# Fitting a two-helix minibinder to a HEAT repeat protein

The binder covers a largely helical surface on a HEAT repeat domain-containing protein from Pseudomonadota. Nonpolar side chains form a patch there, bordered by charged residues and an acidic loop. The binder is a 64-residue miniprotein that lays two helices against this surface.

Target sequence: MLTLLNMIGKSFEELAALFFCEVSDDDDYYDVLACNLAQAHRKQLLPMLDCLSPKRLRAAICGLGLAGVVESEAVILGYLLHTEPLVVAAAIDALRRIGYVDWSGVEPCLHHSSPYVRGAALRFAKAGLRGGALAILREALNDQDAVVRQNALDEMEGLTTASDLEWIMPFLRDESAEVRAAAASLIEAIKR

Starting binder sequence: MTNEEEIEQMFESGLDIVREFMSFLAENPDASEKEVKEKQKLIKEKSENLEKYAKEFKERLKKQ

Here is the predicted structure of the unmutated complex.
Amino acid sequence: MLTLLNMIGKSFEELAALFFCEVSDDDDYYDVLACNLAQAHRKQLLPMLDCLSPKRLRAAICGLGLAGVVESEAVILGYLLHTEPLVVAAAIDALRRIGYVDWSGVEPCLHHSSPYVRGAALRFAKAGLRGGALAILREALNDQDAVVRQNALDEMEGLTTASDLEWIMPFLRDESAEVRAAAASLIEAIKR
Amino acid sequence: MTNEEEIEQMFESGLDIVREFMSFLAENPDASEKEVKEKQKLIKEKSENLEKYAKEFKERLKKQ
């Protein structure tokens, strides 16, 4: 198993070959490789993005975002139209991380059929709109998918105050354990 | 062929795929967007075939 230290001094070709031929159940493995490729070999990585299967493309986009590769903005914007929802969600997150600010470009993703894409759009909204995102986040608490409700509560940290507890408290009784935990964490953050 | 030799061949196949694309770019600096996209599609197909082979290899190891 490769570690970050084992990747130091390896060529682009060696790392990319591992990225292409290695089969792992661990998404973190692909994310580590992709981050290294984005940090050390971004010029060679960028033209290879369309060579990647969706699983690896998702990881490469994530790595470009984490490495702050601003020059990938135009390519990543194109992936907002990708058919694989996890690629679209990764693209939204990467755009947020590299400092893309155009909410109008991401706003339609609030209505995407995939809850993972809707969740990524909420994270983008909070980052770009700050306090202006609160109405969007509160509306997302009505989402039928627990992933979206969980993301909405997570993103409310720092935007809500004691006066908001009345409408947050009911989510301590949400059907989803993850939503209940997110609500509890938010309430604790408010009370500090 | 031993398992170790088969693993080495899979890695060498991965290197060949990457080198094929990198050589295409170096040898064709004026390639059009269409030409690059067509090559990217071929490389993607080769990498997916290698991934399939690697998955099948892992399944064979579980039976040993």

Binder helix 1 meets the target helix that carries F12, E13, A17 and F20, and reaches across to target P47, M48 and C51. Binder helix 2 runs from target D50 and C51, past R56, to the loop spanning C21 to D25.

Every structure and binding outcome here is computed, and nothing has been measured. Each candidate is made from the best design so far, called the parent, and is compared with it. Substitutions always refer to the binder.

## The surface from target P47 to R56

Q40->K, in helix 2, gives a poorer predicted binder than the starting design. Both residues hydrogen-bond to the backbone of target P47 and lie against D50 and C51, and lysine adds a salt bridge to D50. Elsewhere, binder R19 loses its salt bridge to target E13, binder E51 loses its bridge to target R56, and contacts shift around target F20 and C21. These losses may outweigh the new charge pair.

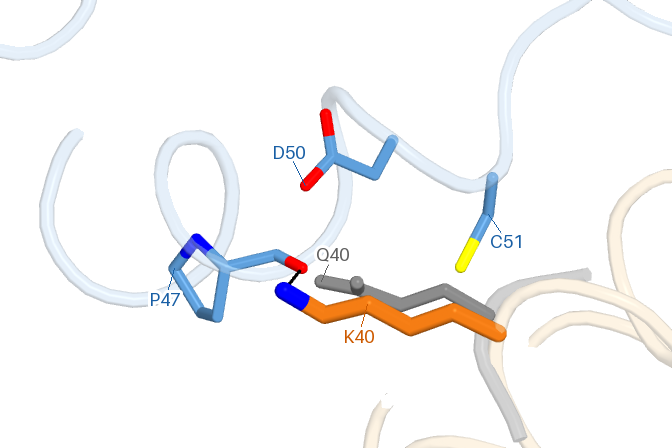
Q40->K beside target P47, D50 and C51, with the old side chain in gray, the new one in orange and target residues in blue. In every panel, a dashed line is a polar contact in that particular model; the text follows the consensus of the predictions, so the two can differ.

The predicted effect of E51->D, also in helix 2, is strongly negative. The parent's glutamate forms a salt bridge with target R56, whereas the candidate cannot be placed reliably on the target. Aspartate keeps the charge but is one methylene shorter, which suggests that reach matters here.

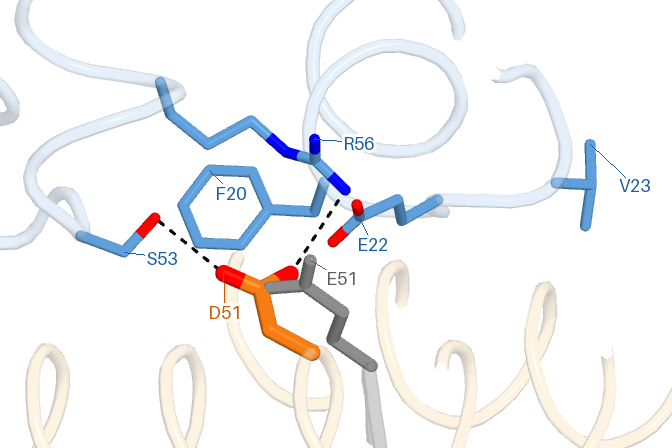
E51->D with target F20, E22, V23, S53 and R56.

L25->Y, in helix 1, is heavily disfavored by the calculation. Leucine rests against target P47, and with tyrosine no dependable arrangement of the complex emerges. A bulky ring with a polar tip may fit poorly beside that proline.

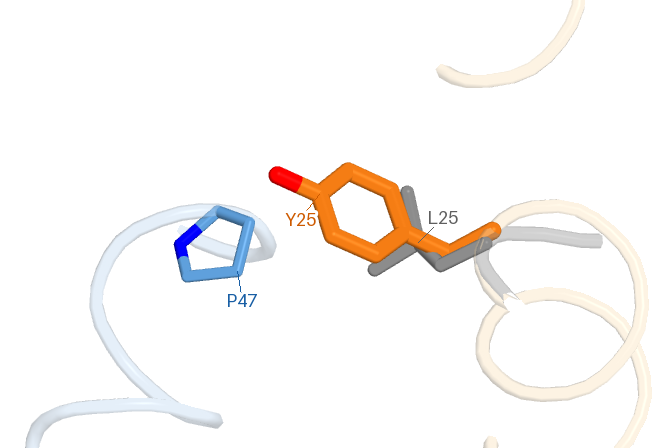
L25->Y next to target P47.

## The nonpolar patch and its borders

V18->L/F21->L makes a far poorer predicted binder. In the parent's helix 1, V18 nestles among target F12, E13, A16 and F20, while F21 covers target P47, M48 and C51. The candidate's binding mode is uncertain. Both positions stay hydrophobic, so shape probably matters, although neither substitution can be blamed individually.

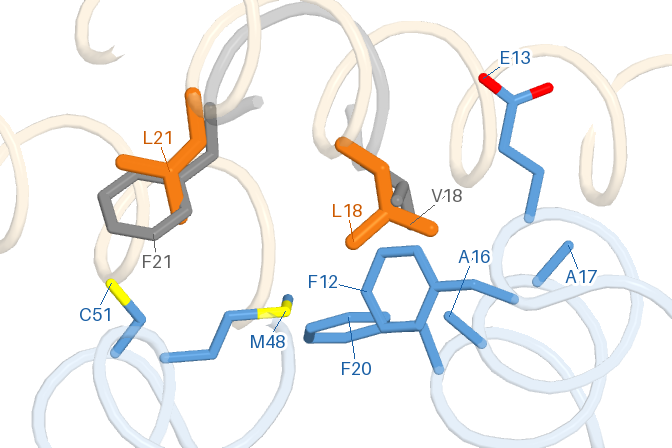
V18->L/F21->L among target F12, E13, A16, A17, F20, M48 and C51.

M22->R, in helix 1, is favored by the calculation, and this candidate replaces the starting design as parent. Methionine touches target F12 and Q44. Arginine keeps F12, leaves Q44 and forms a salt bridge with target E13. Its aliphatic stem and charged tip plausibly suit a spot where an aromatic ring adjoins an acid.

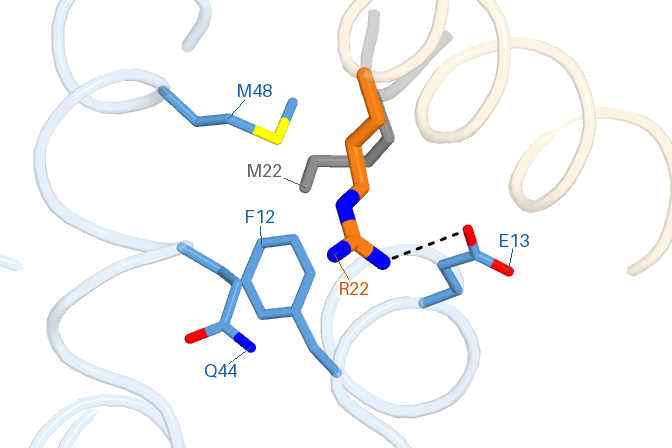
M22->R with target F12, E13, Q44 and M48.

K58->L, toward the end of helix 2, has a large negative predicted effect. Lysine lies along target V23 and hydrogen-bonds to its backbone. A leucine side chain cannot make that bond, which may matter in this parent, but the modelled complex is too uncertain to show what happens instead.

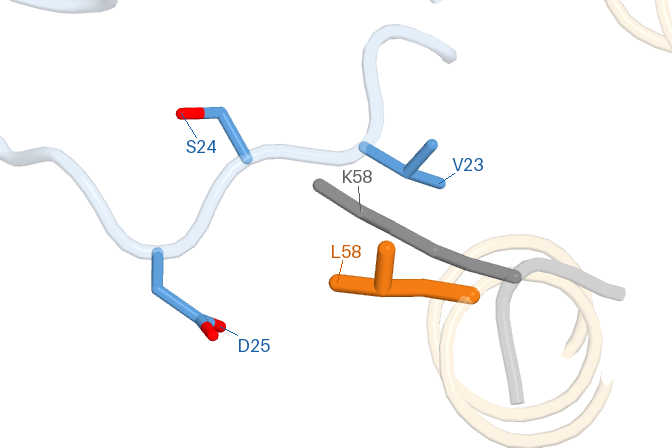
K58->L beside target V23, S24 and D25.

With F11->Y, in helix 1, the candidate is a poorer predicted binder. Phenylalanine contacts target E14, A17 and L18, while tyrosine keeps L18 and exchanges the others for C21. Binder A54 and K58 gain contact with target E22, but binder L15 loses target E14 and binder E51 fits less closely against target R56. Accommodating the hydroxyl may shift the interface unfavorably.

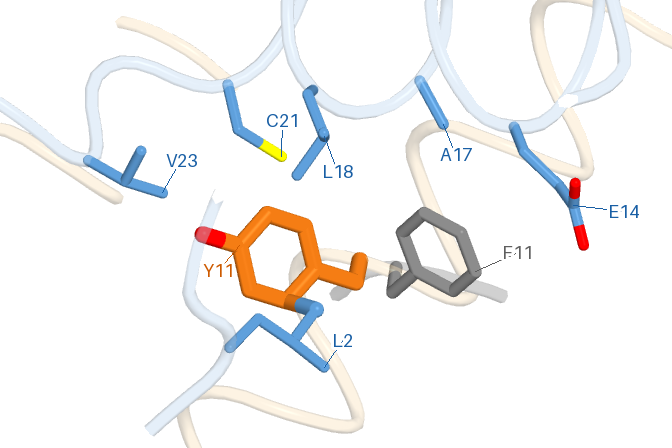
F11->Y with target L2, E14, A17, L18, C21 and V23.

The calculation strongly disfavors M10->G/L15->A/F21->L/L25->V, all in helix 1. In the parent, M10 grazes target C21, L15 meets target E13, E14 and A17, and F21 and L25 cover the area around target P47. The candidate has no trustworthy placement. Every side chain shrinks, and glycine can destabilize a helix, so several causes are plausible.

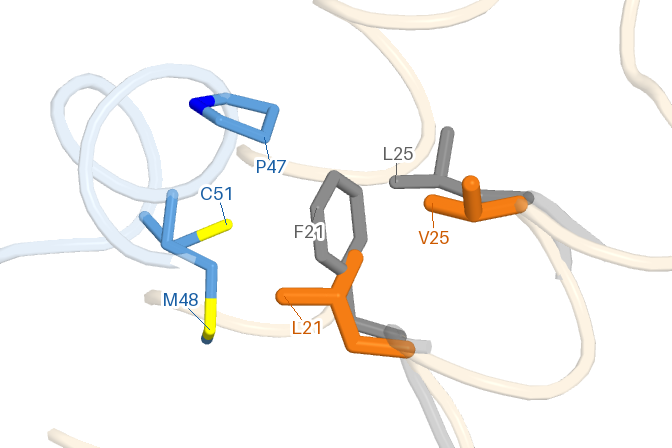
F21->L/L25->V near target P47, M48 and C51, with the candidate laid onto the parent's pose.

R22->S leaves predicted binding about the same, and the parent keeps arginine. Serine gives up target F12 and the salt bridge, only brushing target E13. This qualifies the earlier explanation, because the bridge cannot be essential if serine does as well. Perhaps a polar residue simply suits this position better than methionine, but the contacts do not settle it.

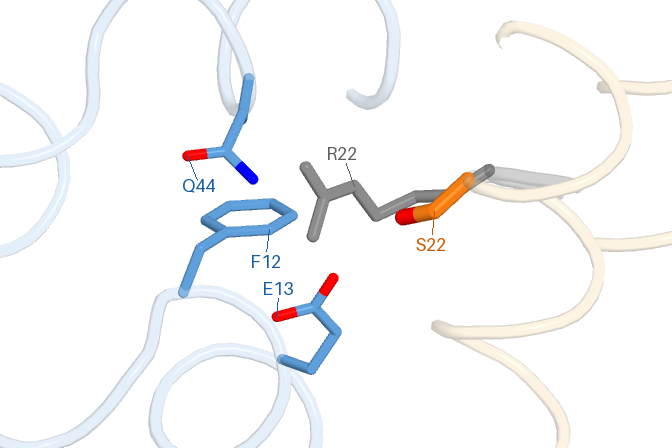
R22->S with target F12, E13 and Q44.

## The two binder helices around target F20

I7->V/R22->E/E51->M/A54->V yields a much poorer predicted binder. The parent's I7 has no lasting target contact, and its A54 only skims target C21 and V23. Binder R22 pairs with target E13, while binder E51 pairs with target R56 and hydrogen-bonds to S53. No reliable complex is obtained for the candidate. Glutamate at 22 could repel E13, and methionine at 51 cannot form a salt bridge, but neither effect is isolated.

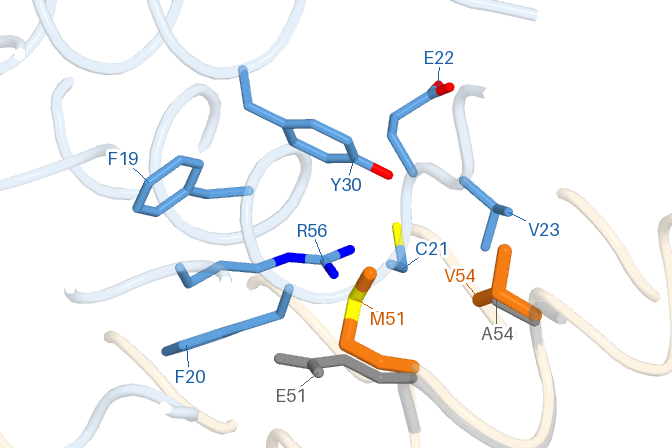
E51->M/A54->V superimposed on the parent's pose, with target F19, F20, C21, E22, V23, Y30 and R56.

For G14->M/F21->V/K44->I/E51->Q, the predicted effect is sharply negative. Binder G14 lies just within reach of target A17 and F20, where methionine might be crowded. The other substitutions remove the ring over target P47, M48 and C51, the lysine along target C51 and L52, and the charge facing target R56. The candidate's position on the target is unresolved, and any of these could contribute.

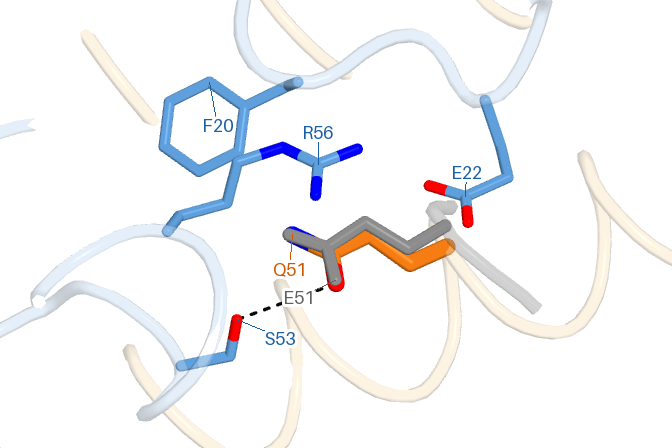
E51->Q with target F20, E22, S53 and R56.

G14->A/A54->G produces a better predicted binder and becomes the parent. Alanine at 14 turns a glancing contact with target A17 into a steady one, and glycine at 54 lightly touches target E22 instead of C21 and V23. Binder K58 gains a salt bridge to target E22 and a hydrogen bond to the backbone of S24. Binder L15, V18 and L50 lose contact with target E14, F12 and C21, respectively. A closer fit to the loop may explain the gain, though the credit cannot be divided between the substitutions.

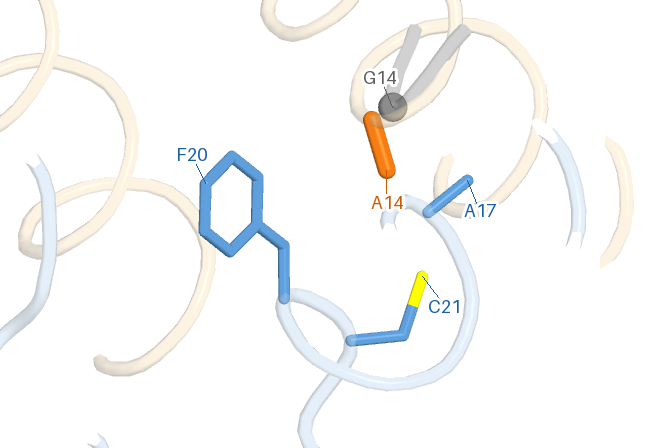
G14->A beside target A17, F20 and C21.

## The acidic loop and the adjoining helix

F11->K/A14->G/K52->E/K58->L has a positive predicted effect, and all four substitutions are carried forward. Lysine at 11 retains target L18 but gives up E14, A17 and C21. Glycine at 14 returns to a faint contact with target A17 and F20, and position 52 has no steady contact before or after. At 58, lysine's salt bridges to target E22 and D25 and its hydrogen bond to S24 give way to leucine lying along E22, V23, S24 and D25. Binder L50 and E51 now meet target C21, and E51 regains its bridge to target R56, while binder S47 loses a hydrogen bond to the backbone of target C51.

K58->L is strongly disfavored on its own in an earlier parent, so its effect appears to depend on context. Glycine at 54, a helical turn away, might help it reach the loop, but no candidate isolates that possibility.

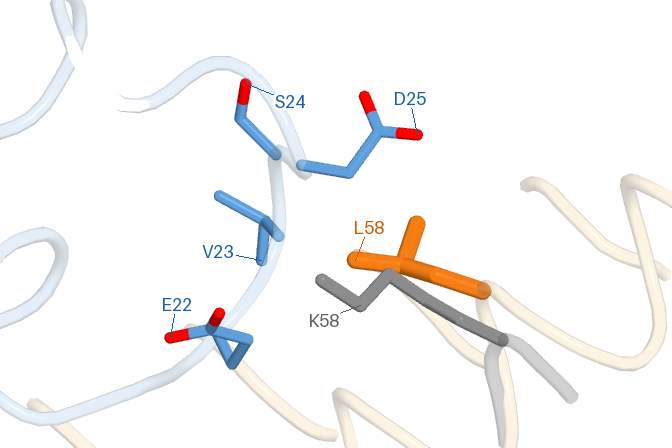
K58->L with target E22, V23, S24 and D25.

L58->V is disfavored by the calculation. Leucine spans the target loop from E22 to D25, whereas valine touches only D25. Its shorter side chain probably cannot cover the same surface, and beta-branching is also less suited to a helix.

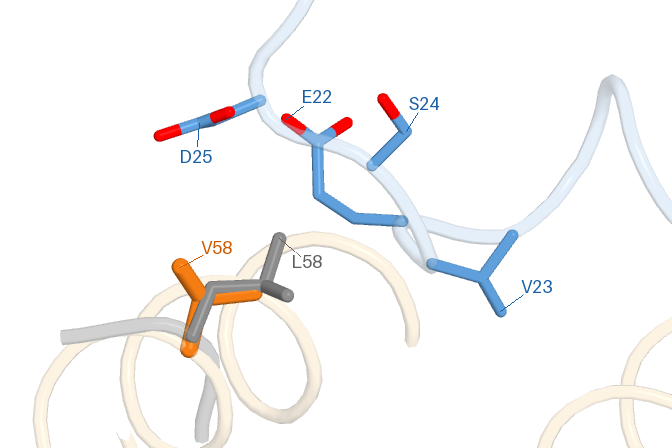
L58->V beside target E22, V23, S24 and D25.

The candidate L15->I/L25->V/K55->E/K62->F is a far poorer predicted binder. Isoleucine at 15 keeps target A17 but loses E13, and valine at 25 loses a light contact with target P47. Position 55, previously a lysine grazing target E22, now puts an acid close to that acid, although it also forms a salt bridge with the target's K55. Phenylalanine at 62 trades a salt bridge to target D25 for a marginal contact. Binder M10 and L58 also lose target V23 and D25, respectively. A worse charge match and looser packing probably both contribute.

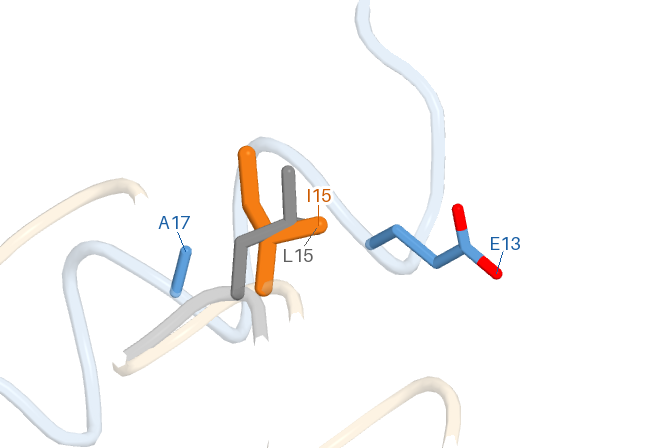
L15->I with target E13 and A17.

## The interface as a whole

The best design comes from the F11->K/A14->G/K52->E/K58->L candidate. It differs from the start by F11->K/M22->R/K52->E/A54->G/K58->L and is a far better predicted binder, with a confidently modelled interface.

Final binder sequence: MTNEEEIEQMKESGLDIVREFRSFLAENPDASEKEVKEKQKLIKEKSENLEEYGKEFLERLKKQ

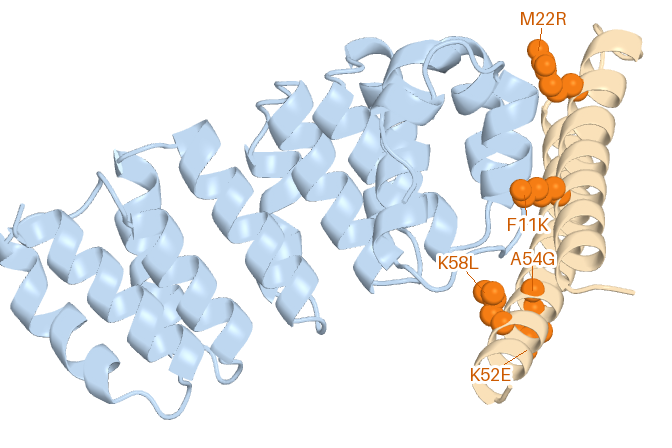
The final complex, with the target in pale blue, the binder in pale orange and side chains that differ from the start as orange spheres.

The predictions favor a closely fitted nonpolar center: binder L15 against target A17, binder I17 and V18 against target F20, and binder F21 over target P47, M48 and C51. Binder Q40, I43 and K44 also gather around target C51. Positions 14 and 54 stay small in every favored design, and in the final setting leucine serves better than valine at 58.

Around this center, the favored pattern is complementary charge: binder R19 toward target E13, K37 toward target D50, K62 toward target D25, and a glutamate at 51 reaching target R56. Position 22 accepts arginine or serine.

The calculations argue against shortening binder E51, placing tyrosine at 11 or 25, or putting lysine at 40. Combined substitutions also warn, less specifically, against reshaping the nonpolar center or setting acids opposite target E13 and E22.